# Designing a nanobody against a Pseudoclavibacter DUF3107 domain-containing protein

Target: MEVRIGIKHAPRELSFETDLTKDDFERIIEEAVEKDAAIVKLHDSKSRSYLVATASILYVELSGDQARRVGFIA

Starting nanobody, numbered sequentially like the target: QVQLVESGGGLVQAGGTLKLSCAASGSIDRIIHMAWYRQAPGKQRELVASILSSGRINYADSVKGRFTISKDNAENTLYLRMNSLKPEDTAVYYCKAIIYGRRVYRFYWGQGTQVTVSS

Modelled complex:
């Protein structure tokens, strides 16, 4: 699943692939919000970690397919 | 586009009651999460109460037993009933919503409503 995160004041989206289901990813976001976490820690499919300020999130887009990103030919 | 509009704030004496409302309007597909936050002068914004799409409700320890969060799904309106108000509850109260549609979770904040509790 591909994840795109719009971040306040950032010039570009944060984009990565995850092995999580939509429901698992939603649970991570909801838990961070429930706990009033200042930072949410996310992991991509290659075990890289991203630390995102929760207050800076404008949107999170989820794609269920492995479609090409940003028009690149694979 | 979604807008969140808070109302119901004001000046109240200690021990009093207020009911805050947050009306969500616009292209609302599915509300995942709604919450009340507050920010007192010189302090960081803090969570007051939240309600998840699952129905799970959480309260800050400082408001448990005094505040009640509820949501009207038909009107897309979040409420906070505040009883036994204390001067420490004085703050700007903000509504937050996470809304899902077209594979996007969007995070919305209202502009806030002032609550002032006099001793």
């Amino acid at each position: 699943m591909e994840v795109r995160i719009g971040i306040k004041h950032a010039p570009r989206e944060l984009s990565f692939e995850t092995d999580l289901t939509k429901d698992d990813f939603e649970r991570i976001i909801e838990e961070a919000v429930e706990k009033d976490a200042a930072i949410v820690k996310l992991h991509d499919s290659k075990s890289r970690s991203y630390l995102v300020a929760t207050a800076s999130i404008l949107y999170v887009e989820l794609s269920g397919d492995q479609a090409r990103r940003v028009g690149f030919i694979a | 586009q979604v807008q969140l509009v808070e109302s119901g704030g004001g000046l109240v004496q200690a021990g009093g009651t207020l009911k805050l409302s947050c009306a969500a309007s616009g292209s609302i597909d599915r509300i995942i999460h709604m919450a009340w936050y507050r920010q007192a002068p010189g302090k960081q914004r803090e969570l007051v109460a939240s309600i998840l799409s699952s129905g799970r409700i959480n309260y800050a320890d400082s408001v448990k037993g005094r505040f009640t969060i509820s949501k009207d799904n038909a009107e897309n309106t979040l409420y906070l009933r505040m009883n036994s108000l204390k001067p420490e509850d004085t703050a700007v109260y903000y509504c937050k919503a996470i809304i899902y549609g077209r594979r996007v979770y969007r995070f919305y904040w209202g502009q806030g409503t002032q609550v002032t509790v006099s001793s």

All structures and binding effects here are computed predictions, not experimental measurements.

## The CDRs and the target helix

Problem: In trial 1, the starting nanobody is the reference, the best design so far. What does R56→Y in CDR2 do?

Solution: It comes out behind in the prediction. R56 forms a salt bridge with target E34, while the variant has no reliable pose. Tyrosine lacks the positive charge, a likely cause.

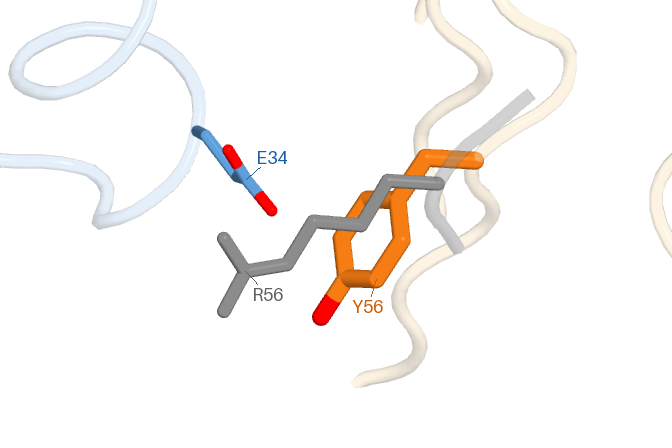
R56→Y beside target E34, with the old side chain gray, the new one orange and target residues blue. These views use one predicted model apiece and draw its polar contacts as dashes; a bond that most other predictions lack is treated as absent in the text.

Problem: How does trial 2 fare with H33→Y in CDR1 and Y105→T in CDR3?

Solution: Predicted binding weakens. In the reference, H33 rests on target V33, while Y105 hydrogen-bonds to target E26 and lies against target V60 and L62. The variant cannot be placed confidently. Threonine may be too short, but the two effects are inseparable.

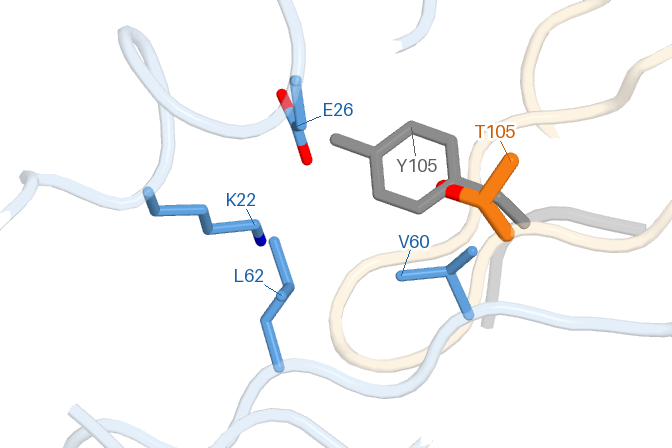
Y105→T with target K22, E26, V60 and L62.

Problem: Trial 3 pairs H33→E with Y100→F in CDR3. What follows?

Solution: The model finds binding less likely and gives no dependable pose. The original residues touch target V33 and K22, respectively. Glutamate may suit the nonpolar valine poorly, though either mutation could be responsible.

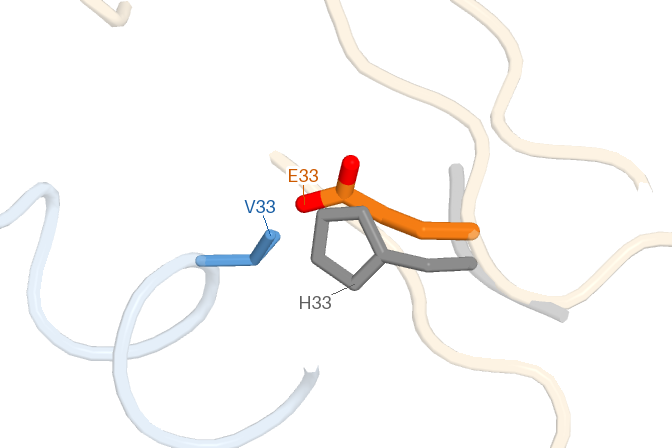
H33→E with target V33.

Problem: What does R30→I in CDR1 bring in trial 4?

Solution: It falls behind in the prediction. R30 sits near the similarly positive target K22, yet removing its charge leaves the pose uncertain. The contacts do not explain this.

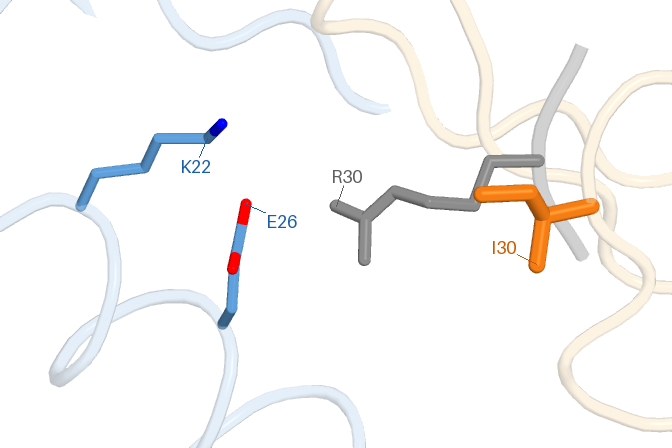
R30→I with target K22 and E26.

Problem: How does trial 5 go with I32→Y in CDR1 and Y105→K?

Solution: Binding is predicted to be weaker, and no clear pose emerges. I32 only grazes target E26 and E30, whereas Y105 is well packed. Swapping its ring for a charged chain may be costly, although the bulkier Y32 could also contribute.

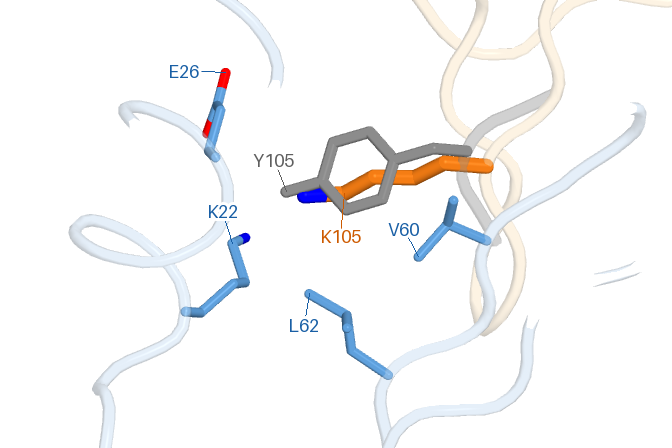
Y105→K overlaid on the reference pose, with target K22, E26, V60 and L62.

Problem: What happens when trial 6 combines R30→E and Y105→F?

Solution: The modelled interface improves, making this the reference. Binder E30 has no stable contact, but the like-charge pairing with target K22 is gone. F105 gives up the hydrogen bond to target E26 and packs against target E26, I29 and V60, keeping its backbone bond to V60. Charge relief, nonpolar packing or both may help.

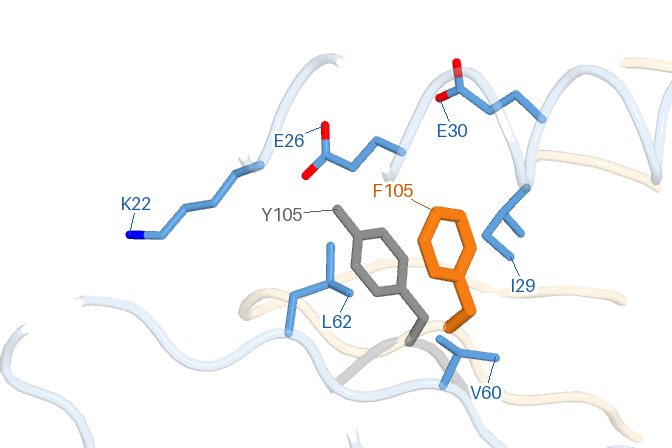
Y105→F with target K22, E26, I29, V60 and L62.

## Around the target strand

Problem: Trial 7 makes F107→Y in CDR3. What is the effect?

Solution: The variant is far less likely to bind, by the model, and has no trustworthy pose. F107 nestles against target I57 and L58, with a backbone hydrogen bond to L58. These nonpolar surroundings probably accommodate an added hydroxyl poorly.

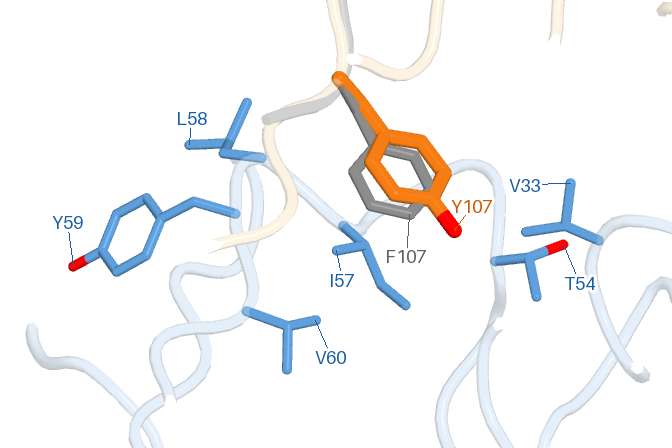
F107→Y overlaid on the reference pose, with target V33, I57, L58 and V60.

Problem: How do L52→Y in CDR2 and R103→V in CDR3 fare in trial 8?

Solution: They come out far behind in the prediction, with the pose unresolved. L52 touches target E34, and R103 meets target L62 through packing and a backbone hydrogen bond. Valine removes a positive charge near target K22, but that, or the larger Y52, may upset the fit.

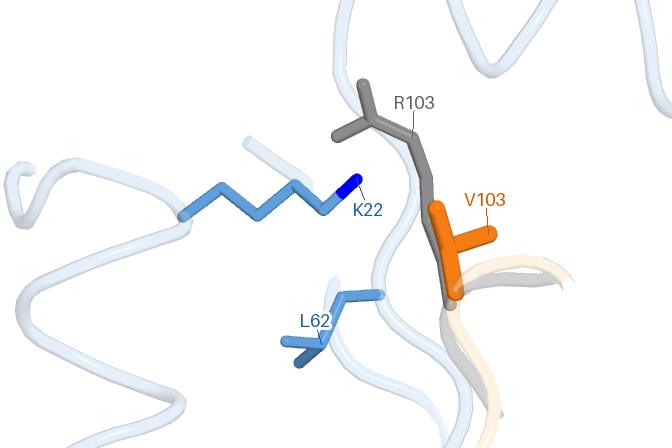
R103→V with target K22 and L62.

Problem: What comes of I98→L in CDR3 in trial 9?

Solution: It is predicted to bind much more tightly and becomes the reference. I98 touches target V33, whereas L98 reaches target I29. I32 now packs on target E30 and R106 on target Y59, while F107 stops packing on target L58. Moving the side chain's branch point apparently lets the loops settle differently.

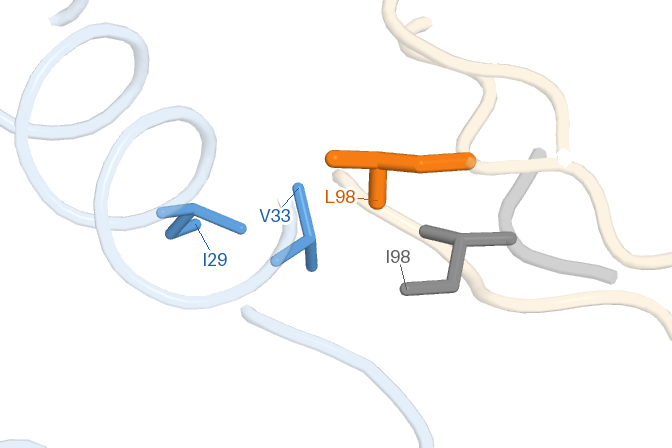
I98→L with target I29 and V33.

## Along the helix and strand

Problem: What does Y100→F do by itself in trial 10?

Solution: The modelled interface deteriorates. Both rings lie against target K22, so the contacts do not reveal why the hydroxyl seems useful.

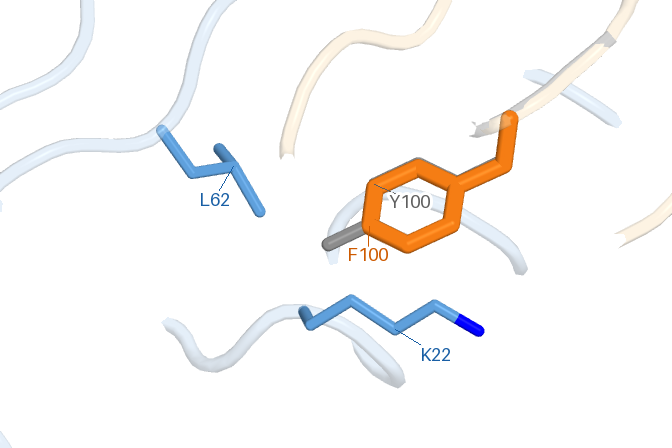
Y100→F with target K22 and L62.

Problem: And H33→Y by itself, in trial 11?

Solution: The prediction is essentially unchanged, and the reference stays. Either ring rests on target V33, suggesting that tyrosine simply does the same job as histidine.

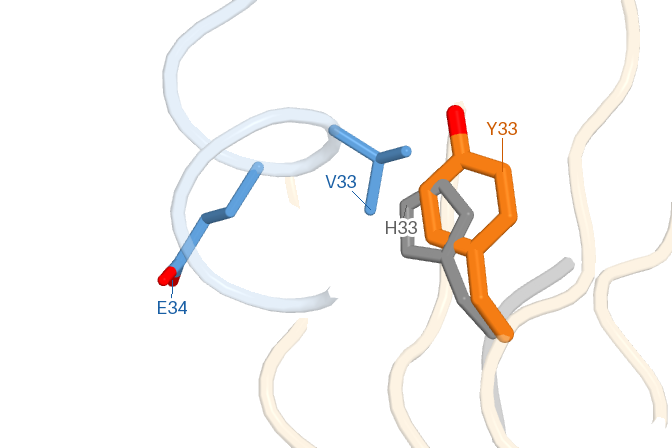
H33→Y with target V33 and E34.

Problem: Trial 12 tests R106→V and F107→M in CDR3. How does it turn out?

Solution: Predicted binding is much weaker, with no convincing pose. R106 lies along target Y59, and F107 covers target V33 and I57. A short valine and a flexible methionine may fail to replace that packing, though their shares are unknown.

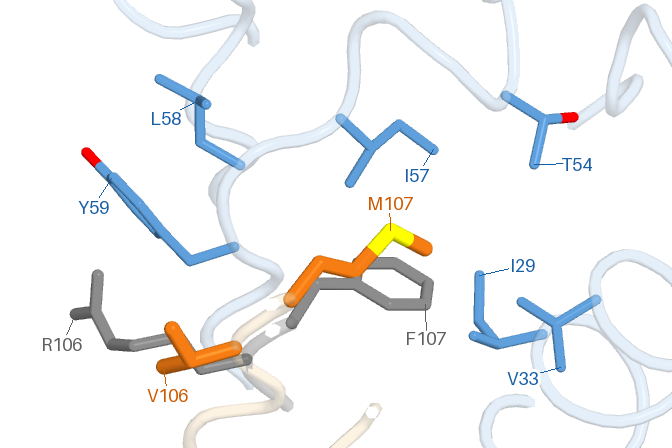
R106→V and F107→M with target V33, I57, L58 and Y59.

Problem: What results when trial 13 joins H33→Y with L52→I?

Solution: The pair comes out ahead in the prediction, and both mutations enter the reference. Position 33 still touches target V33, and position 52 target E30 and E34, but neighboring S53 gains a hydrogen bond to target E30. Since H33→Y alone is neutral, I52 probably supplies the gain, perhaps with help from Y33.

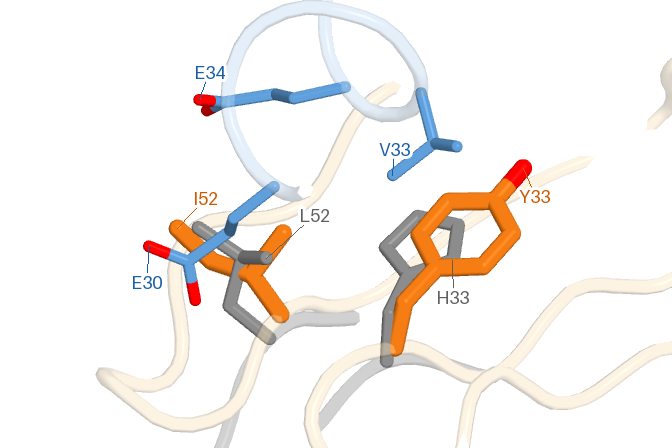
L52→I and H33→Y with target E30, V33 and E34.

Problem: How does trial 14 fare with Y33→R and I52→L?

Solution: The model rates binding far less likely and cannot settle on a pose. Restoring L52 presumably undoes the last gain, but the trial 11 design has L52 and still docks. That points to R33, a charged residue replacing the ring against target V33.

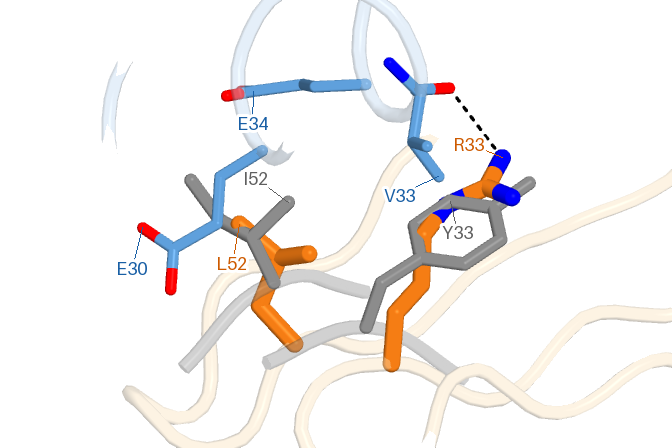
Y33→R and I52→L with target E30, V33 and E34.

## The strand ends and the acidic helix face

Problem: What do R103→Y and F107→W do in trial 15?

Solution: The modelled interface deteriorates sharply. The backbone bonds to target L62 and L58 survive, and Y103 adds packing on target A67 and R68. W107 keeps target V33 but loses I57. Tryptophan may be too bulky here, although Y103 is not cleared.

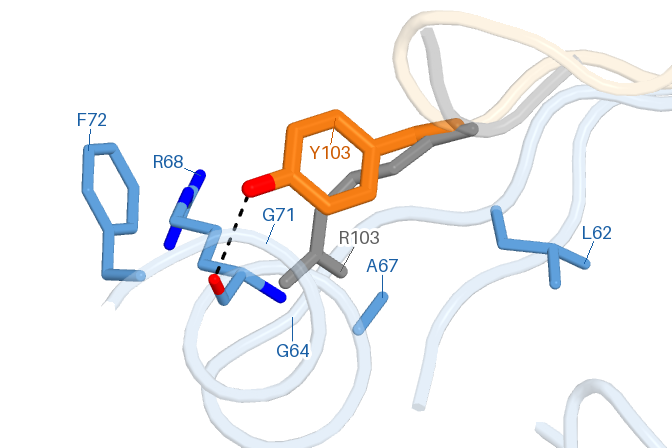
R103→Y with target L62, A67 and R68.

Problem: Trial 16 combines N58→L in CDR2 with V104→A in CDR3. What is the outcome?

Solution: It is predicted to bind more weakly. Binder position 58 just brushes target E34 either way. A104 keeps target E61 but no longer reaches target Y59, and F105 loses its packing on target L62. The shortened side chain at 104 is a plausible, unproven cause.

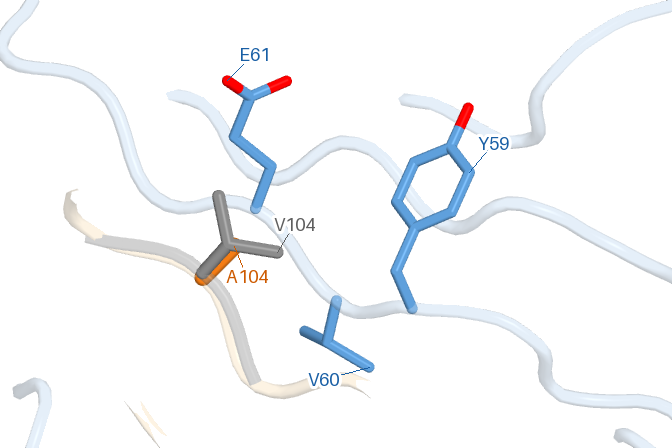
V104→A with target Y59, V60 and E61.

Problem: What happens with I52→R and Y100→R in trial 17?

Solution: The design lands far behind in the prediction. R52 forms salt bridges with target E30 and E34, and R100 with target E26 and E30. However, Y100's packing on target K22 disappears, as does I32's on target E26. Binder E30 also loses the salt bridge it makes with target K22 in the reference, along with its unfavorable closeness to target E26. The new charge pairs apparently cannot repay the disrupted fit.

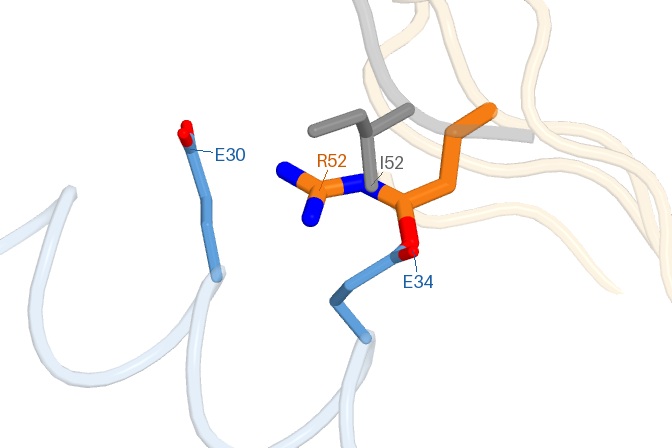
I52→R with target E30 and E34.

## What the target wants

The best design is that of trial 13, which carries R30→E, H33→Y, L52→I, I98→L and Y105→F. Its interface is confidently modelled, and it is predicted to bind much more tightly than the start.

Final nanobody: QVQLVESGGGLVQAGGTLKLSCAASGSIDEIIYMAWYRQAPGKQRELVASIISSGRINYADSVKGRFTISKDNAENTLYLRMNSLKPEDTAVYYCKALIYGRRVFRFYWGQGTQVTVSS

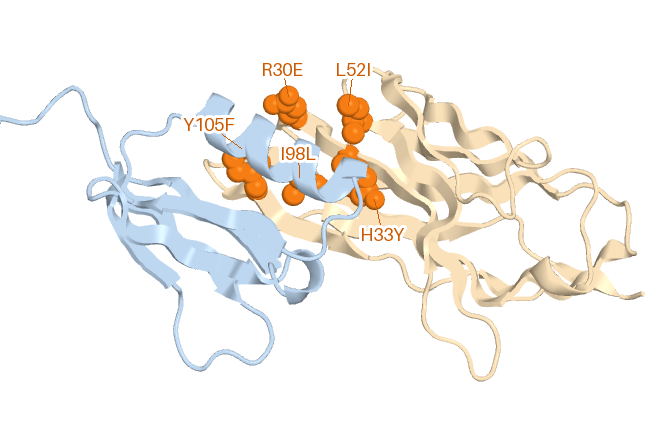
The final complex, with the target pale blue, the binder pale orange and the side chains that differ from the start as orange spheres.

The predictions favor a CDR3 that pairs with the target strand, through backbone hydrogen bonds from binder positions 103, 105 and 107 to target L62, V60 and L58. Its nonpolar side chains fill the space between strand and helix: L98 on target I29, F105 against target F25, I29, V60 and L62, and F107 on target V33 and I57. Binder V104 and R106 cover target Y59.

Along the helix, the model favors binder E30 and Y100 beside target K22, a ring at binder position 33 on target V33, and I52 against target E30 and E34. Binder S53 hydrogen-bonds to target E30, and R56 supplies the positive partner for target E34.

The predictions argue against tyrosine at binder positions 56 and 107 and phenylalanine at 100. From paired mutations, they also caution against charge at 33, smaller side chains at 104 to 106, other replacements for F107, and trading packed residues for arginines just because the helix is acidic.